# Edits to a minibinder against ankyrin repeat protein R845

The target is putative ankyrin repeat protein R845 from Acanthamoeba polyphaga mimivirus.

Target sequence: MVEYLVSLGADVRSNYDHAIKSAFENGHLQVIKYLISLGSDVSMHYDYILLRASRNGYIDVVKYLIEQGVDPRTNNDKAVRKASKNGRLEIVEYLVTLGADIRIDNDSAVRWASKNGHIKTVEFLVAKGADIRAKNDYSLRHSSKHGHIKMVEYLVAQGADVRADNDYAIKWASGKGHLEVVKYLVEKGADFRADNDCAVKWASQTGRVEIVEYLVSKGAVCPY

Starting binder sequence: MSEEFIREAEELIERIEKATDLEEKLELAEQLLFLAIRNDNFELFEEVAGMIAELEKEIDPAV

In silico complex, binder last:
Amino acid sequence: MVEYLVSLGADVRSNYDHAIKSAFENGHLQVIKYLISLGSDVSMHYDYILLRASRNGYIDVVKYLIEQGVDPRTNNDKAVRKASKNGRLEIVEYLVTLGADIRIDNDSAVRWASKNGHIKTVEFLVAKGADIRAKNDYSLRHSSKHGHIKMVEYLVAQGADVRADNDYAIKWASGKGHLEVVKYLVEKGADFRADNDCAVKWASQTGRVEIVEYLVSKGAVCPY
Amino acid sequence: MSEEFIREAEELIERIEKATDLEEKLELAEQLLFLAIRNDNFELFEEVAGMIAELEKEIDPAV
């Protein structure tokens, strides 16, 4: 297919760029190698391709680009940040061996990995010195908002503040219907009555009956 | 609605409009959401919840 496109001459250059980007985005390493062997100057796309491969988990493409001299730390370590956000642990580990800084942008790697529930990636980042308390306990707040109970438990065990940002975690978990997170946060001392019983009011407005019953059983006042 | 609620809501709305950083906009919008819930203003709650959803898509299109 690619050989046929090249044989069509100059008009292939525009379609060729789309074919190259598609091959990189889908992790087609053999097609990528073939296009490079033809002397195509794909170097203008290397940073983009590294970021997409890192996001999508294409370790072989990432390794190949690094072997071709691509800077693994381009765009302020965006590759390791994208890999962390998407739970691509093998890529995160590899980029760290190459000196990638996981603390860039207020620990955004651990913050986004926590928000998205990528527990093994977060464990690795913490082992490498990431601050799980960054940006007012963003990691705990957003893992709670998104219902990631195992992540919430891990972060609390690592010293996260369950009450950060005016009890953000329990208010959002209650409104979003994450009963297991709500129960855990209450057990760990969250103020479930914060902001004039916001948690139970919100749970009631969104039809979270089990959460309303639980919070009322603990002493929350639902005026509805 | 109390004059205090209206003043606080208008102040937050102005700060949201002036902010250029998307994560700052999101943080302010979340403050406005809690202000709406605290004051039982469900119309404002729904409008702000929609704004938050749009900001979250813009910050992380893969969400």

All structures and outcomes here are computed predictions, with no laboratory measurement behind them.

## Helix 2 and the adjoining loop

The first trial makes Arg38Lys in binder helix 2 and Val63Asn at its C-terminus. The starting design cannot be placed reliably on the target, so the old contacts are unknown. The predicted interaction benefits slightly, and this variant becomes the working design. Lys38 rests against target Asn196, while Asn63 finds no lasting partner. Neither edit can be credited alone.

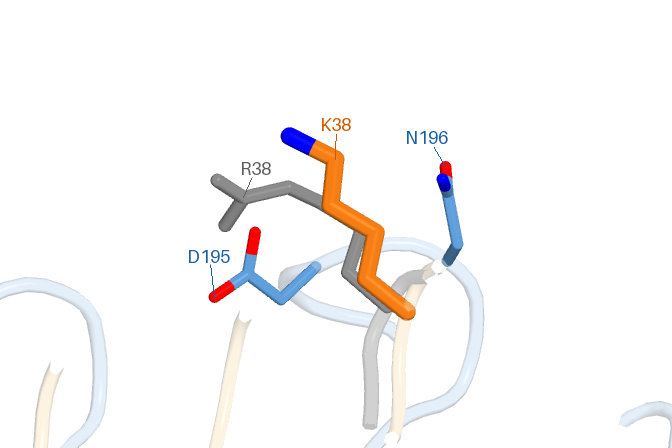
Arg38Lys near target Asp195 and Asn196, with the old side chain gray, the new one orange and target residues blue. These views use one predicted model apiece and draw its polar contacts as dashes; only those that persist from model to model count as bonds in the text.

The next trial combines Phe34Tyr in helix 2, Asp40Phe in the following loop and Val48Ala in helix 3. Binder Phe34 lies against target Lys171, Trp172, Cys198 and Trp202; Asp40 forms a salt bridge with target Lys201 and a hydrogen bond to Tyr224; Val48 has no stable contact. With these edits, binding is predicted to be slightly better, and all are kept. Tyr34 hydrogen-bonds to target Trp172, Phe40 meets target Lys201, Gln205 and Pro223, and binder Lys38 gains a salt bridge to target Asp195. Lost contacts, including binder Glu30's salt bridge to target Lys145, may offset part of the gain.

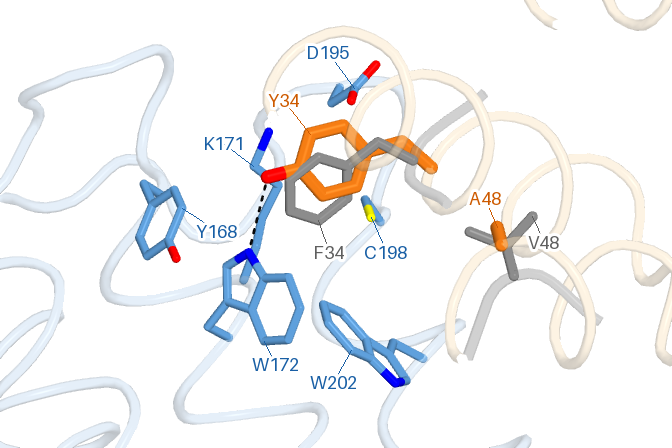
Phe34Tyr and Val48Ala, with target Lys171, Trp172, Cys198 and Trp202.

Glu23Trp replaces a helix 2 residue that pairs with target Lys135 through a salt bridge. The edit is predicted to be affinity-enhancing and is carried forward. Trp23 lies against target Lys135 and Tyr138, suggesting that the surface covered by a large ring can more than repay the lost charge pair.

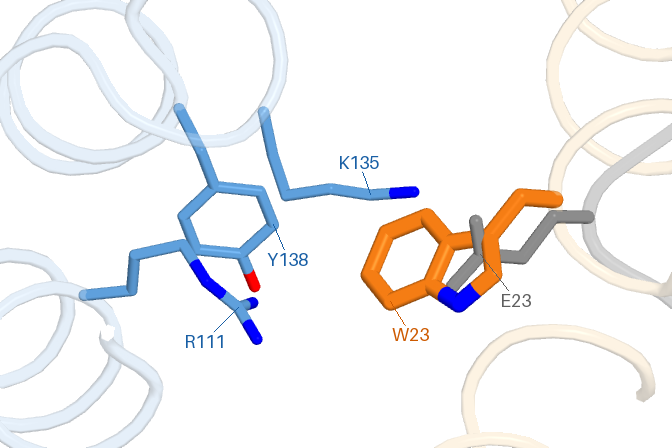
Glu23Trp beside target Arg111, Lys135 and Tyr138.

## Helices 2 and 3 along the target face

Glu30Tyr and Asp60Ala are tried together. Binder Glu30 touches target Tyr168 and Trp172 near the like-charged Asp165, while Asp60, in helix 3, forms a salt bridge with target Lys85 and contacts Trp112. The main finding is that the pair greatly weakens the predicted interaction, so it is dropped. The binder no longer has a dependable placement. Losing the acid at position 60 is a plausible cause, but the bulkier Tyr30 could also contribute.

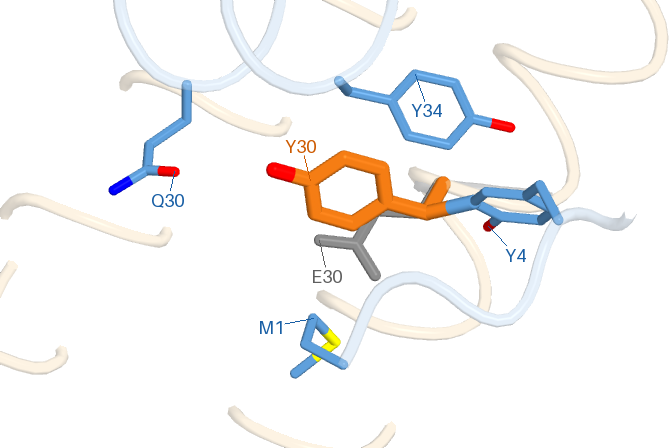
Glu30Tyr, with the old binder laid onto the new pose and target Met1, Tyr4, Gln30 and Tyr34 drawn.

Glu27Lys changes another helix 2 acid near target Asp165, and Asp60Glu lengthens the side chain facing target Lys85 and Trp112. The prediction places this variant above the working design, which it replaces. Lys27 only grazes target Asp165, while Glu60 lies along target Lys85 and Trp112 and forms a salt bridge with Lys115. Relief of charge repulsion, the longer reach of glutamate, or both may account for the gain.

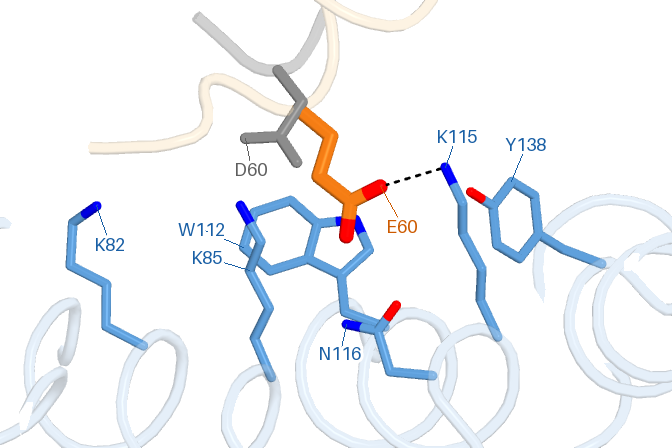
Asp60Glu among target Lys82, Lys85, Trp112 and Lys115.

Ile13Lys, Trp23Glu and Phe45Tyr follow. Binder Ile13, in helix 1, has no persistent target contact; Trp23 covers target Lys135 and Tyr138; Phe45, in helix 3, touches target Trp202. Together the substitutions are about neutral with respect to predicted affinity and are not adopted. Glu23 restores the salt bridge to target Lys135, Tyr45 adds a hydrogen bond to target Trp202, and Lys13 stays unengaged. The effects may be small or may cancel.

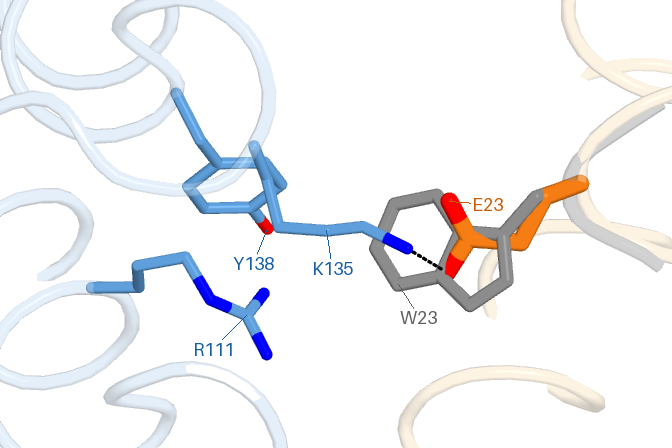
Trp23Glu with target Arg111, Lys135 and Tyr138.

## The end of helix 3

Lys27Glu is paired with Glu60Trp. Binder Lys27 sits at the edge of contact with target Asp165, and Glu60 engages target Lys85, Trp112 and Lys115. The modelled interaction suffers badly, and the working design stands. No reliable binding geometry emerges. The edits return an acid to an acidic neighborhood and remove one from a basic patch, so either could be harmful.

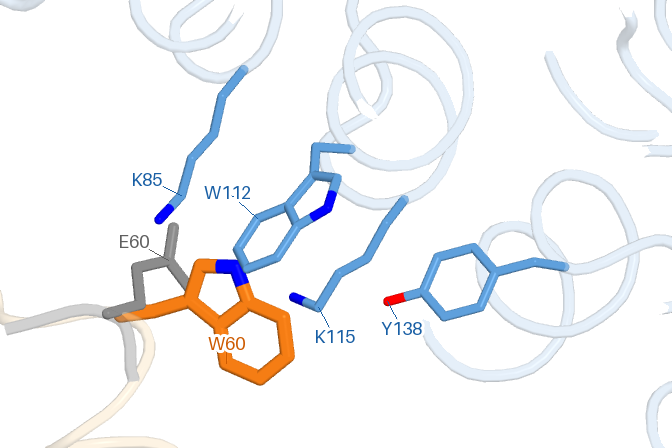
Glu60Trp, with the old binder overlaid on the new pose and target Lys85, Trp112, Lys115 and Tyr138 drawn.

Glu60Gln alone changes the binder residue that forms the salt bridge to target Lys115. If this edit is made, binding is expected to be far poorer, and Glu60 is retained. The binder's position again becomes uncertain. Because glutamine is nearly the same size as glutamate but neutral, the result points to negative charge as the important property at this lysine-rich patch.

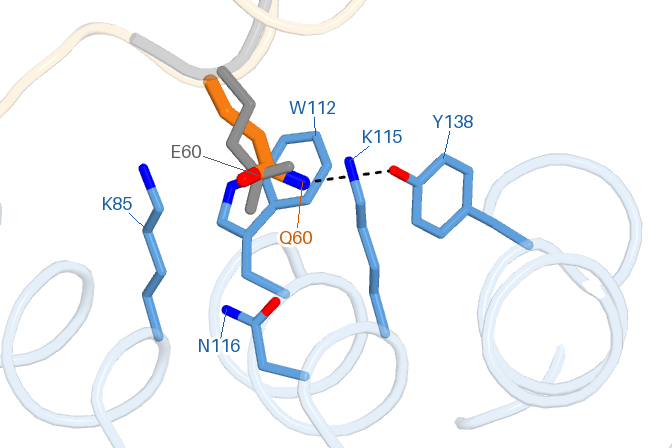
Glu60Gln near target Lys85, Trp112, Lys115 and Asn116.

Glu8Gln alters a helix 1 residue with no regular target partner, and Pro61Ala alters a helix 3 residue whose backbone hydrogen-bonds to target Lys85. The pair is computed to be affinity-enhancing and joins the working design. Neither new residue holds a target contact, although binder Glu30 gains a hydrogen bond to target Tyr168 and contact with Trp172. Alanine may suit the helix better than proline, but contacts at the edited positions do not explain the result.

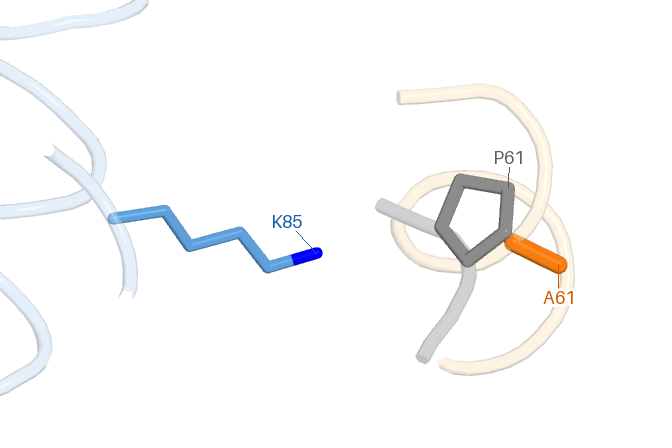
Pro61Ala beside target Lys85.

## The surface from target Trp172 to Pro223

Tyr34Gln and Lys38His both fall in helix 2. Binder Tyr34 rests on target Lys171 and Trp172, hydrogen-bonding to the latter, and Lys38 forms a salt bridge with target Asp195. The key result is that the pair sharply weakens the predicted interaction, and it is discarded. No trustworthy complex is obtained. Glutamine lacks the aromatic face, and histidine is shorter than lysine and mostly uncharged, so lost packing and lost charge pairing are both possible causes.

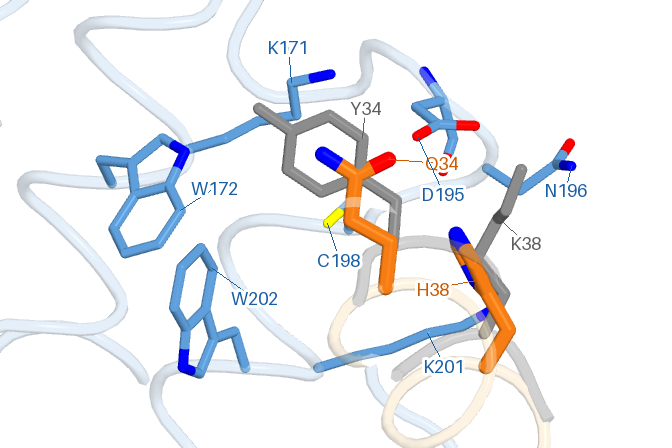
Tyr34Gln and Lys38His, with target Lys171, Trp172, Asp195 and Trp202.

Ile37Trp and Phe40Gly come next. Binder Ile37 nestles against target Cys198, Lys201 and Trp202, with a backbone hydrogen bond to Gln205, while Phe40 covers target Lys201, Gln205 and Pro223. The prediction ranks the variant far below the working design, which is unchanged. Its placement is too uncertain to assign contacts. Tryptophan may overfill the space at position 37, and glycine may cost the loop both packing and rigidity.

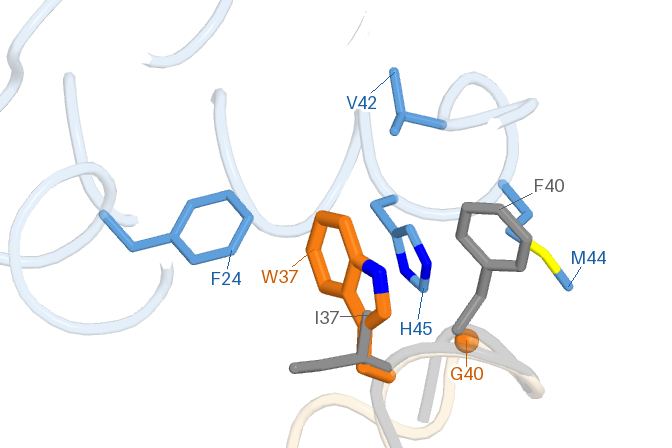
Ile37Trp and Phe40Gly, with the old binder laid onto the new pose and target Phe24, Val42, Met44 and His45 drawn.

Phe40Asp, made alone, restores the starting residue where the binder's ring meets target Lys201, Gln205 and Pro223. The substitution greatly reduces predicted affinity, so Phe40 stays. Asp40 only brushes target Gln205, Pro223 and Tyr224, and its earlier salt bridge to target Lys201 does not return. This patch appears to reward broad nonpolar contact more than a complementary charge.

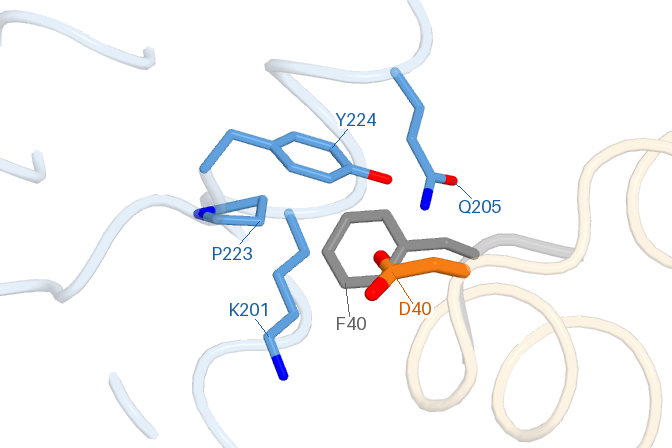
Phe40Asp facing target Lys201, Gln205, Pro223 and Tyr224.

## The flanks and middle of the interface

Glu60Asp and Asn63Asp modify the binder's C-terminal end. In the working design, Glu60 now forms its salt bridge with target Lys85, Asn63 has a backbone hydrogen bond to target Lys82, and both touch target Trp112. The predicted interaction suffers, and neither edit is kept. Both aspartates form salt bridges with target Lys85, but neither retains contact with Trp112. Extra negative charge apparently does not make up for that packing.

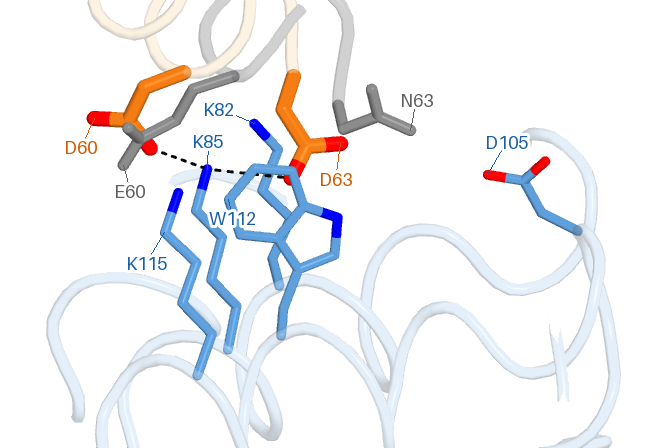
Glu60Asp and Asn63Asp, with target Lys82, Lys85, Asp105 and Trp112.

Ile37Thr, Lys38Arg and Phe40Arg are combined. Binder Ile37 sits against target Cys198, Lys201 and Trp202, Lys38 pairs with target Asp195, and Phe40 spans target Lys201, Gln205 and Pro223. With these edits, binding is predicted to be much poorer, and the variant is set aside. Thr37 keeps those neighbors but loses the backbone hydrogen bond to target Gln205, Arg38 preserves the salt bridge, and Arg40 contacts only target Tyr224. Losing the Phe40 ring is a likely contributor, given the Phe40Asp result, though the other edits may share responsibility.

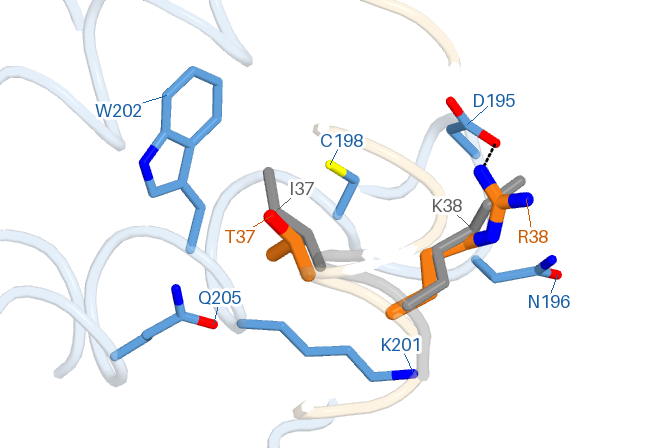
Ile37Thr and Lys38Arg, with target Asp195, Cys198, Lys201, Trp202 and Gln205.

Trp23Glu is tried with Ile52Val. Binder Trp23 leans on target Lys135 and Tyr138, and Ile52, in helix 3, contacts target Trp172. The combination is predicted to be affinity-enhancing, and both edits are adopted. Glu23 regains its salt bridge to target Lys135, Val52 scarcely reaches target Trp172, and binder Tyr34 gains contact with target Trp202. The smaller valine may let neighboring residues settle more closely. Since tryptophan was favored at position 23 earlier, that preference may depend on context, or Val52 may supply the gain.

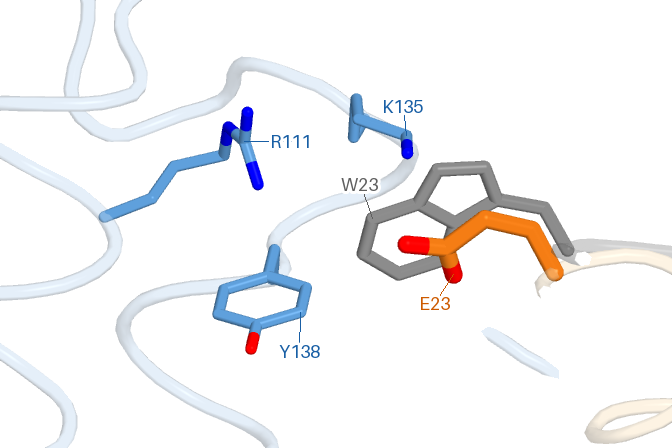
Trp23Glu alongside target Arg111, Lys135 and Tyr138.

## What the target surface favors

The variant carrying Trp23Glu and Ile52Val is the best design overall. It is predicted to bind far better than the starting design, with a confidently modelled interface.

Final binder sequence: MSEEFIRQAEELIERIEKATDLEEKLKLAEQLLYLAIKNFNFELFEEAAGMVAELEKEIEAAN

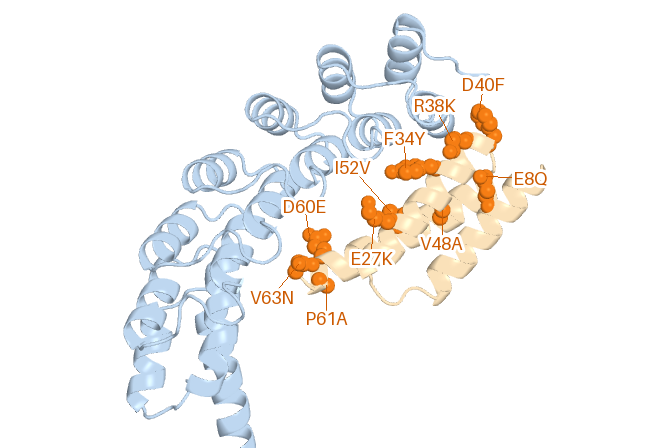
The whole final complex, with the target pale blue, the binder pale orange and side chains that differ from the start as orange spheres.

The predictions favor a nonpolar and aromatic center over target Trp172 and Trp202, supplied by binder Leu33, Tyr34, Ile37 and Phe45, with Glu30 hydrogen-bonding to target Tyr168 alongside. They also favor a large nonpolar ring at binder position 40, covering target Lys201, Gln205, Pro223 and Tyr224.

Around this center, they favor complementary charges: binder Lys27 and Lys38 opposite target Asp165 and Asp195, and binder Glu56 opposite target Lys145. Binder position 23 accommodates either glutamate or tryptophan beside target Lys135. Position 60 calls for an acid, probably glutamate, near target Lys85 and Lys115, although in the final model it makes a backbone hydrogen bond to Lys85 and no salt bridge. Binder Ile59, Glu60 and Asn63 together cover target Trp112.

Single edits argue most clearly against neutralizing binder position 60 or putting a small acid at position 40. With less certainty, because the edits came in groups, the predictions also disfavor tyrosine at position 30, glutamine at 34, tryptophan or threonine at 37, histidine at 38, and paired aspartates at 60 and 63.